# Point mutations in a minibinder against a bacterial uracil-DNA glycosylase-like protein

The starting design was a helical minibinder of 76 residues, set against a largely loop-built surface of a bacterial uracil-DNA glycosylase-like domain-containing protein. All structures and effects on binding were computed, not measured.

Target sequence: MEMEIIYSFEPVINQESRVLILGSMPGVQSLREQKYYVHPYNHFWRIMYALFDDARGWSNAADAMDDYDSRKQFLLDRKIALWDVICNCSREGSLDSNIVNEQVNDFQNLFIQYPHLELLAFNGAKGFNIYKRKIRLESASIAYLLLPSTSPANTMKFEEKLTHWKAILKYL

Starting binder sequence: SFEELLEEVAKSKNLEELENRVEEAIKEIAKASDKEKEKYIKETEKYLKKLEKSKDPMEKKIYKHLEYVYYLLLGD

In silico complex, binder last:
């Protein structure tokens, strides 16, 4: 069995950030491109735009992607940060079907550096369950939400995902 | 079957057909076991190889969307 160590990304965050959105680990295409949620069938960016009534949330955009730096700035301007729960892990074999040896990111240090965070919004249950297992939920005053994964593997319709994701707006 | 869905993807004549057919393939992936996904990876690789050198604009789009299916199977 060949083992490959993979690393998640630096957070997209600034001192004004209030909501931290957390996945478990970037997918294969995101790792290749070094960009959060790059798969065109992932609903993430469309949901982010739609939350703020931006027309790009409703575009048929499998082939059309905005400039990634503009996407990051869109979130930062709206006090939304991005990270993942896993810092690094090992992948077995030539197929990305097994992730083991998960090492989580240093959330205690992040909360000290970014004191305006009010919400951890988990994009899917995998990251949430790893967070609960490896990190104490007793971090002072930060709320938690588990939201339906934006991954195309979650077949929930876009509109239904969007309805759930609107819950983050009350923290902004 | 998943291979039948890939054949339909490969026959797409416009972007709307392509995206709809890819969505159907994605639904099959979402309910597939790990063993089934390994089979789907091999089937997808066959279609990618058939189209990888095409100069036809529509076939280039089909190839790109089959890559999206492939990345999802690999763990996107």
């Amino acid at each position: 069995m060949e083992m490959e160590i993979i690393y998640s990304f630096e957070p997209v965050i600034n001192q004004e950030s209030r909501v931290l959105i957390l996945g478990s680990m970037p997918g294969v295409q995101s790792l290749r491109e070094q960009k959060y949620y790059v798969h065109p069938y992932n609903h993430f960016w469309r949901i982010m735009y739609a939350l703020f009534d931006d027309a790009r949330g409703w575009s048929n955009a499998a082939d059309a992607m905005d400039d990634y730096d503009s996407r990051k700035q869109f979130l930062l301007d709206r006090k939304i940060a991005l990270w993942d729960v896993i810092c690094n892990c090992s992948r077995e074999g030539s197929l990305d079907s097994n992730i083991v040896n998960e090492q989580v990111n240093d959330f205690q240090n992040l909360f000290i550096q970014y004191p305006h965070l009010e919400l951890l919004a988990f994009n899917g249950a995998k990251g949430f369950n790893i967070y609960k297992r490896k990190i104490r939920l007793e971090s002072a005053s930060i709320a938690y939400l588990l939201l339906p994964s934006t991954s195309p593997a979650n077949t929930m319709k876009f509109e239904e995902k969007l309805t759930h994701w609107k819950a983050i707006l009350k923290y902004l | 079957s998943f291979e039948e869905l890939l054949e339909e993807v490969a026959k797409s004549k416009n972007l709307e057909e392509l995206e709809n057919r890819v969505e159907e393939a994605i639904k099959e992936i979402a309910k597939a076991s790990d063993k089934e996904k390994e089979k789907y990876i091999k089937e997808t690789e066959k279609y990618l190889k058939k189209l990888e050198k095409s100069k036809d604009p529509m076939e280039k789009k089909i190839y790109k969307h089959l890559e999206y299916v492939y990345y999802l199977l690999l763990g996107d």

From binder helix 2, Val22, Glu23 and Ile26 gathered around target Tyr41. Ile26 also reached target Pro152, Ala30 rested on Ala153, and Glu19 hydrogen-bonded to Asn60. From helix 3, Glu38 and Ile41 met target Leu95. Helix 4 placed His65 against target Tyr41, Tyr68 along His39, Pro40 and Tyr41, Tyr71 against Gln29 and Arg32, and Leu72 on Pro152. The binder ended in Leu74, Gly75 and Asp76, which lay around target Val28. Each candidate was made from, and compared with, the best design up to that point, termed the baseline.

1. Per the model, binding after L72E moved sharply downward relative to the starting design. Binder Leu72 had rested on the ring of target Pro152, and with glutamate in its place the binder could not be positioned reliably. Burying a carboxylate against this nonpolar surface probably cost hydration that nothing repaid. The starting design remained the baseline.

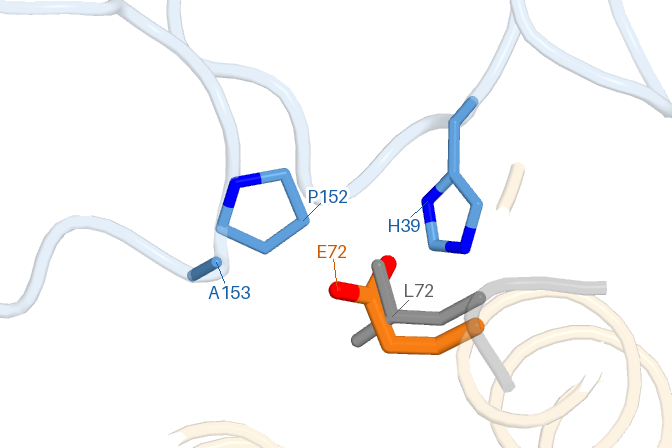
L72E beside target His39, Pro152 and Ala153, with the old side chain in gray, the new one in orange and target residues in blue. Only one of the repeated predictions is pictured each time, with dashes for its possible hydrogen bonds; a bond that most other predictions lack is treated as absent in the text.

2. The Y71T variant was predicted to be a stronger binder than the baseline. Binder Tyr71 had lain against target Gln29 and Arg32. Threonine kept those contacts, added Val28 and hydrogen-bonded to Gln29. Binder Tyr68 also settled against target Gln29 and His39, and a close approach of like charges between binder Lys27 and target Lys157 disappeared. A short side chain bearing a hydroxyl may have let helix 4 seat more closely. Y71T was carried forward.

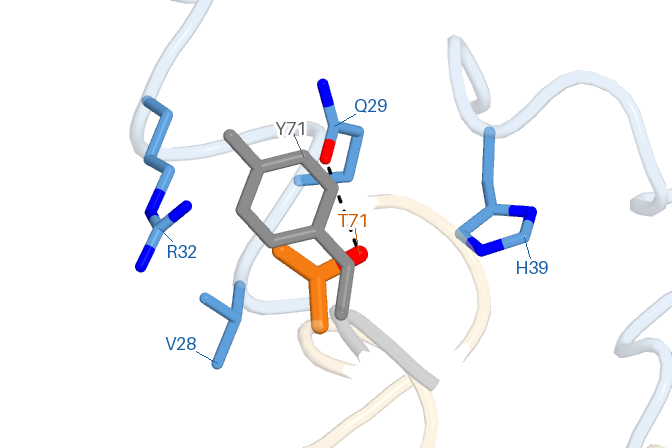
Y71T with target Val28, Gln29, Arg32 and His39.

3. According to the prediction, E67F made the binder better at holding the target. Glu67, on binder helix 4, had made no consistent contact, whereas phenylalanine lay against target Arg32. An aromatic face can pair favorably with arginine, which plausibly outweighed the packing lost between binder Tyr68 and target Tyr41 and between binder Thr71 and target Arg32. E67F joined Y71T in the baseline.

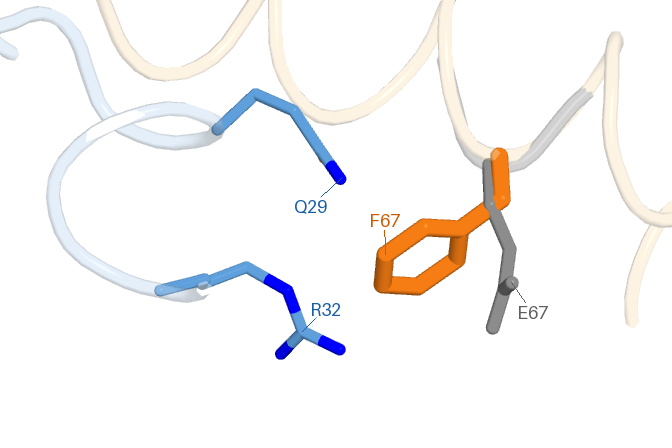
E67F with target Gln29 and Arg32.

4. Against the target, E23L made for a better predicted binder. The old and new side chains at this helix 2 position both touched target Tyr41, so the contacts alone did not explain the gain. Leucine probably offered the aromatic ring a more suitable nonpolar neighbor, without the cost of partly burying a charge. The baseline now carried E23L, E67F and Y71T.

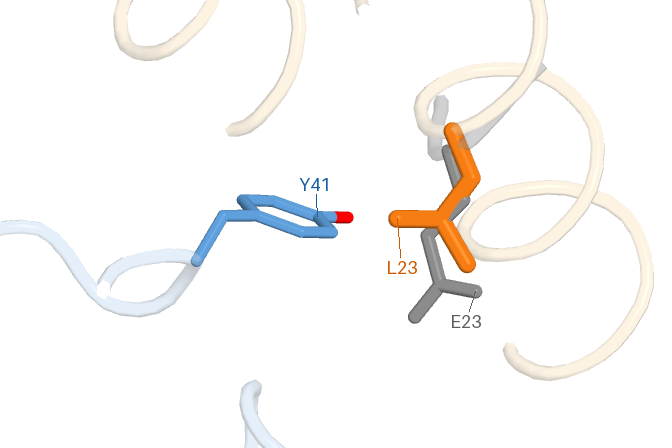
E23L with target Tyr41.

5. Modelled binding after T71K fell far below that of the baseline. Binder Thr71 had fitted against target Val28 and Gln29 and hydrogen-bonded to the latter, but the lysine candidate gave no dependable bound arrangement. Lysine may have been too long for the space, and its positive charge would have been unwelcome near target Arg32. Thr71 was retained.

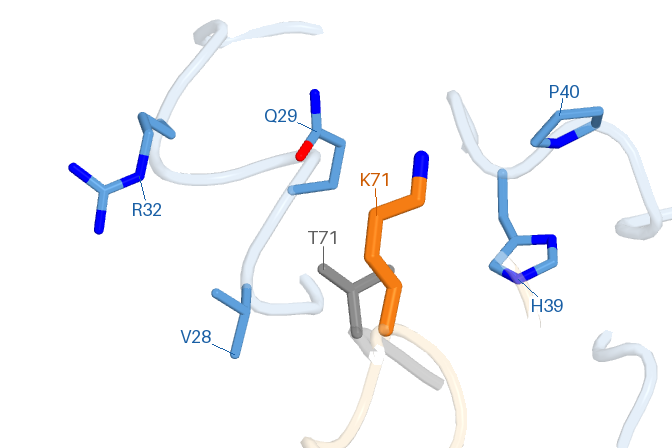
T71K with target Val28, Gln29, Arg32, His39 and Pro40.

6. The L74K variant was computed to be a much weaker binder than the baseline. Leu74, at the end of binder helix 4, had touched target Val28 and Ser94 and formed a main-chain hydrogen bond with Asp96. Lysine preserved that bond and the Val28 contact but lost Ser94, and a hydrogen bond from binder Asp34 to target Ser97 also disappeared. A flexible, charged side chain seemed a poor substitute for the compact nonpolar shape of leucine, which was kept.

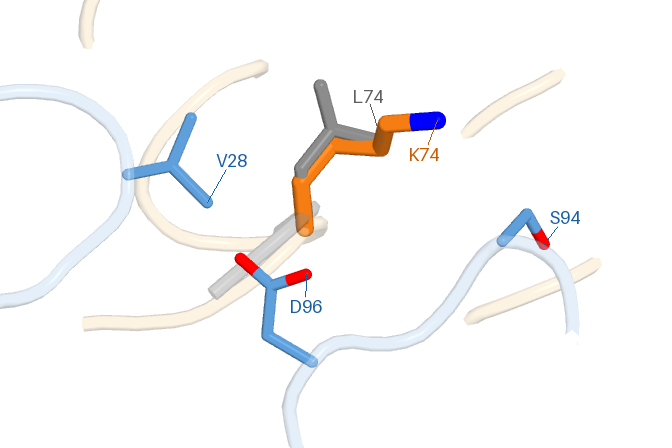
L74K with target Val28, Ser94 and Asp96.

7. According to the prediction, L74F left the binder far worse at holding the target. Phenylalanine still touched target Ser94 but gave up Val28 and the main-chain bond to Asp96. The hydrogen bonds from binder Thr71 to target Gln29 and from binder Gly75 to target Val28 were also lost, as was the contact of binder Glu38 with target Leu95. Although binder Leu72 gained target His39, the pattern suggested that the bulky ring had displaced the end of the helix. The mutation was discarded.

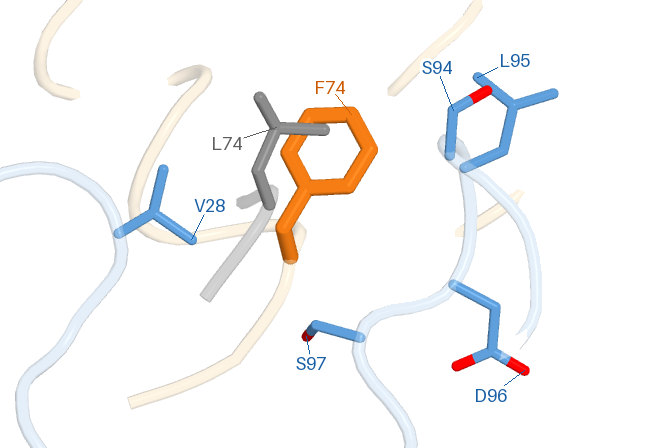
L74F with target Val28, Ser94, Leu95, Asp96 and Ser97.

8. H65I made for a much worse binder against the target in the model. His65, on binder helix 4, had both leaned on and hydrogen-bonded to target Tyr41, which isoleucine only grazed. Binder Leu23 lost its contact with the same tyrosine, and the hydrogen bond of binder Thr71 moved from target Gln29 to His39. The flat, polar ring of histidine probably helped organize the packing around the tyrosine in a way that an aliphatic group could not. His65 stayed.

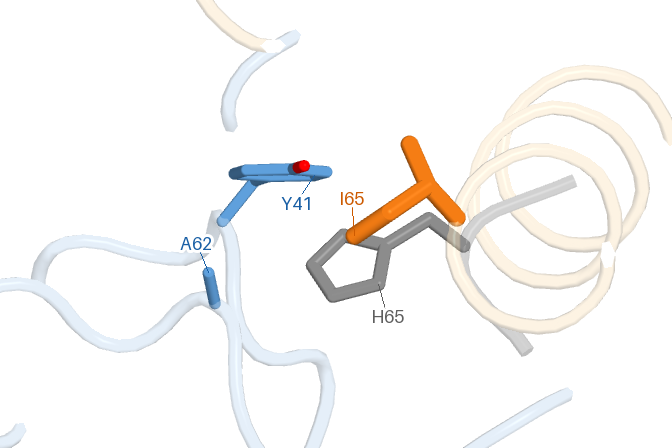
H65I with target Tyr41 and Ala62.

9. Per the model, T71Y, which restored the original residue, moved binding steeply downward from the baseline. Tyrosine touched target Val28, Gln29 and Arg32 and hydrogen-bonded to Arg32 instead of Gln29. However, binder Phe67 lost target Arg32, binder Tyr68 exchanged target Gln29 for Tyr41, and binder Leu74 lost its main-chain bond to target Asp96. The large ring may have competed with Phe67 for the arginine while lifting the helix end. Threonine was again retained.

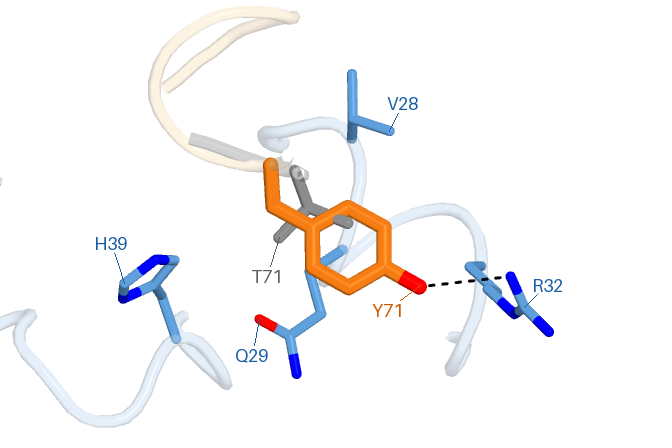
T71Y with target Val28, Gln29, Arg32 and His39.

10. The L72R variant was predicted to bind far more weakly than the baseline. Where binder Leu72 had covered target Pro152, arginine yielded no trustworthy model of the complex. Because glutamate had behaved the same way, the likely problem was the replacement of a nonpolar contact by a charge of either sign. The baseline was unchanged.

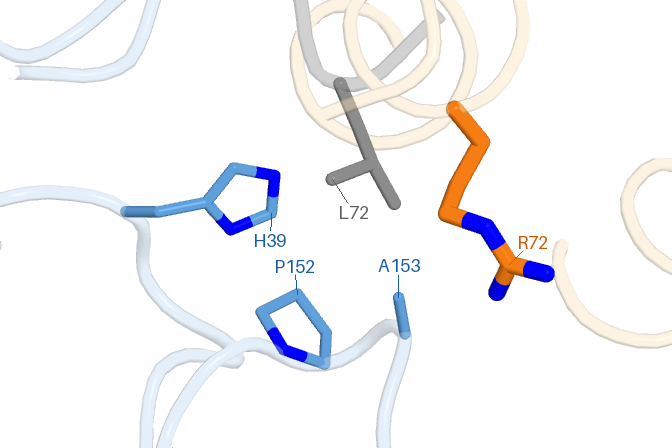
L72R with target His39, Pro152 and Ala153.

11. According to the prediction, K27H made the binder neither appreciably better nor worse at holding the target. Lys27, on binder helix 2, had only brushed target Thr155, and histidine made fuller contact with it. The position probably lay at the rim of the interface, where a little extra contact was worth little. The mutation was not carried forward.

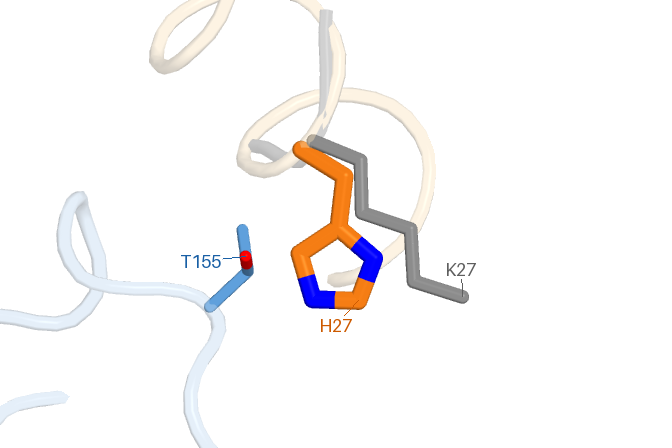
K27H with target Thr155.

12. Against the target, A30I made for a far poorer predicted binder. Ala30, on binder helix 2, had sat against target Ala153, and isoleucine reached Thr155 as well. Elsewhere, binder Tyr68 gained target Tyr41, and binder Thr71 gained a hydrogen bond to target His39. Yet binder Ile26 and His65 no longer packed against target Pro152 and Tyr41, respectively, and binder Asp76 lost a hydrogen bond to target Ser151. The branched side chain appeared to act as a wedge where a methyl group had fitted, and Ala30 was kept.

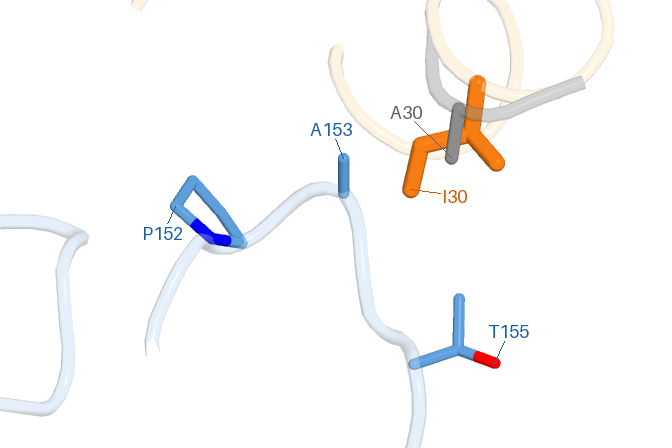
A30I with target Pro152, Ala153 and Thr155.

13. Computed binding after L74I moved downward relative to the baseline. Isoleucine maintained the contact with target Val28 and the main-chain bond to Asp96 but did not reach Ser94, and binder Glu38 parted from target Leu95. The predicted loss was smaller than with lysine or phenylalanine. This suggested that matching the size and nonpolar character of leucine helped, but that the position of the branch also mattered. Leu74 remained.

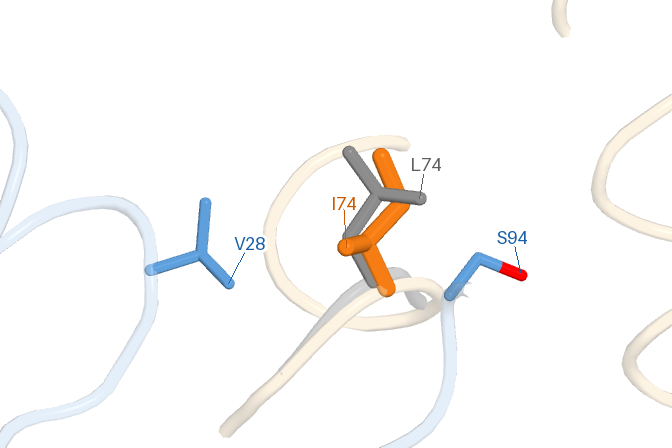
L74I with target Val28 and Ser94.

14. The L15I variant was essentially no different from the baseline in predicted binding. Leu15, near the start of binder helix 2, had made only glancing contact with target Ala62, and isoleucine made none that persisted. There was apparently little interaction to lose here, and the baseline stood.

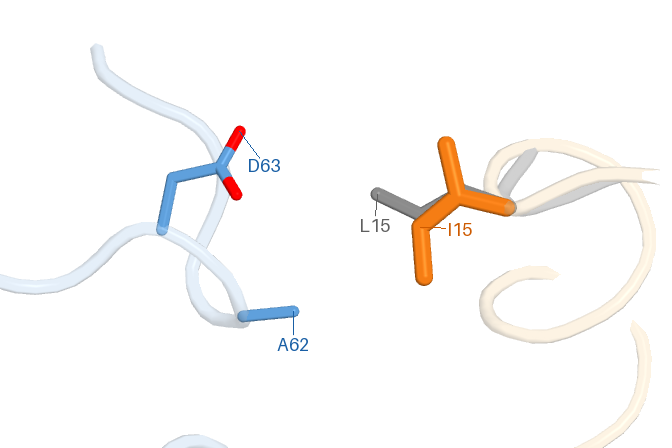
L15I with target Ala62 and Asp63.

15. In the model, E19Y made the binder much worse at holding the target. In the baseline, Glu19 of binder helix 2 lay against target Ala62 and hydrogen-bonded to its backbone. Tyrosine abandoned both interactions and touched target Tyr41 instead. A carboxylate is well suited to accepting a hydrogen bond from an exposed loop amide, and the aromatic contact presumably could not replace that anchor. Glu19 was retained.

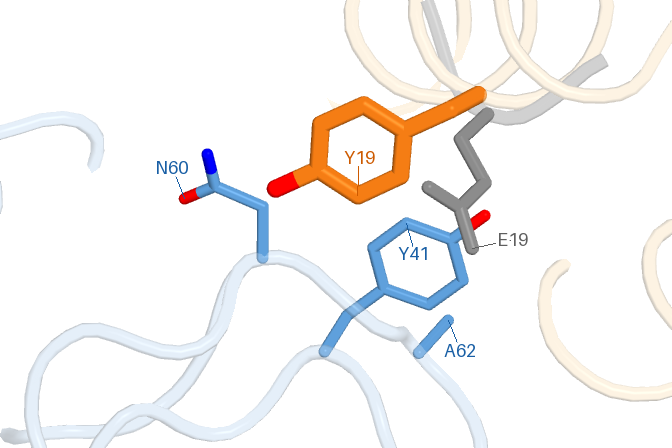
E19Y with target Tyr41, Asn60 and Ala62.

16. D76Q made for a binder expected to hold the target far less well. Asp76, the last residue of the binder, had hydrogen-bonded to target Ser151 in the baseline, whereas glutamine merely skimmed target Gly27, His39 and Asp96. The short, charged side chain probably pinned the terminus in place, although this mutation did not separate the effect of length from that of charge. Asp76 was kept.

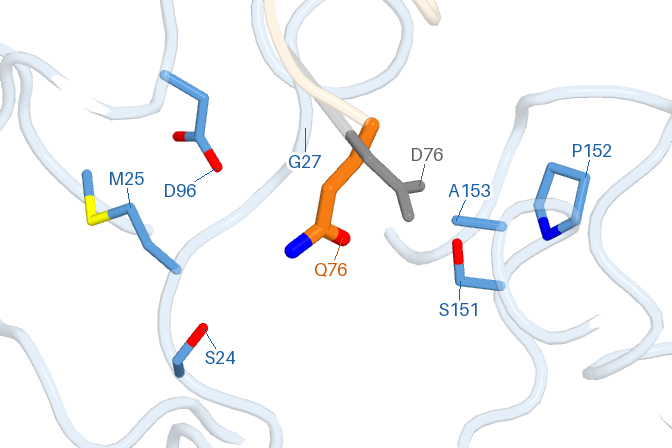
D76Q with target Gly27, Asp96, Ser151 and neighboring residues.

17. Per the model, binding after L15W stayed about level with the baseline. Tryptophan lay against target Asn60 and Ala62, whereas binder Leu15 had scarcely reached Ala62. Together with the isoleucine result, this suggested a tolerant peripheral position at which neither adding nor removing contact mattered much. The mutation was not adopted.

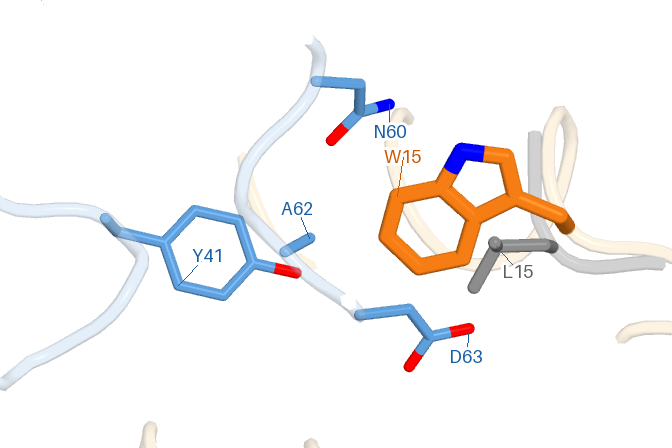
L15W with target Tyr41, Asn60, Ala62 and Asp63.

The best design overall carried E23L, E67F and Y71T. It was predicted to bind far better than the starting design, and its interface was modelled with confidence.

Final binder sequence: SFEELLEEVAKSKNLEELENRVLEAIKEIAKASDKEKEKYIKETEKYLKKLEKSKDPMEKKIYKHLFYVYTLLLGD

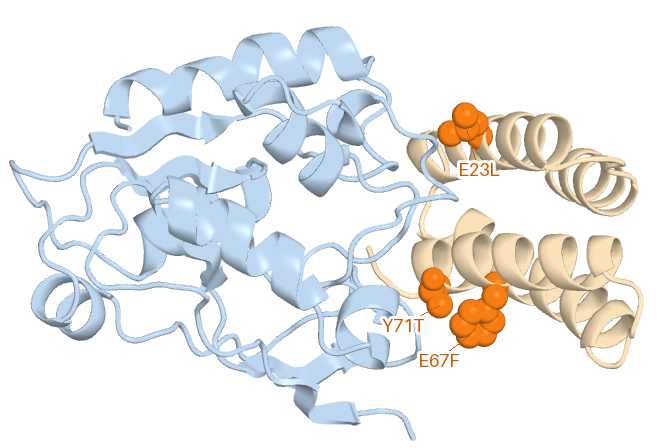
The final complex, with the target in pale blue, the binder in pale orange and the side chains introduced by E23L, E67F and Y71T as orange spheres.

Taken together, the predictions favored a binder that gave target Tyr41 and Pro152 mostly nonpolar surroundings. Binder Val22, Leu23 and Ile26 covered the tyrosine, His65 added packing and a hydrogen bond, and Leu72 joined Ile26 on the proline. Along the target helix bearing Val28, Gln29 and Arg32, the preferred binder residues were an aromatic at position 67, a small hydrogen-bonding threonine at 71 and leucine at 74. Acidic side chains were favored at binder positions 19 and 76, where they bonded to the backbone of target Ala62 and to target Ser151, respectively. Binder Tyr68 and the helix 3 contacts with target Leu95 and Ser97 also belonged to the interface, but like Val22, Ile26 and Gly75 they were not varied.

The predictions disfavored a charge of either sign at binder position 72, long or bulky side chains at 71, added bulk at Ala30, and changes of shape or charge at 74. They also disfavored giving up the hydrogen bonds of Glu19, His65 or Asp76. Extra contact at binder positions 15 and 27 brought no clear predicted benefit, so a close fit in the body of the interface appeared to matter more than added surface at its edge.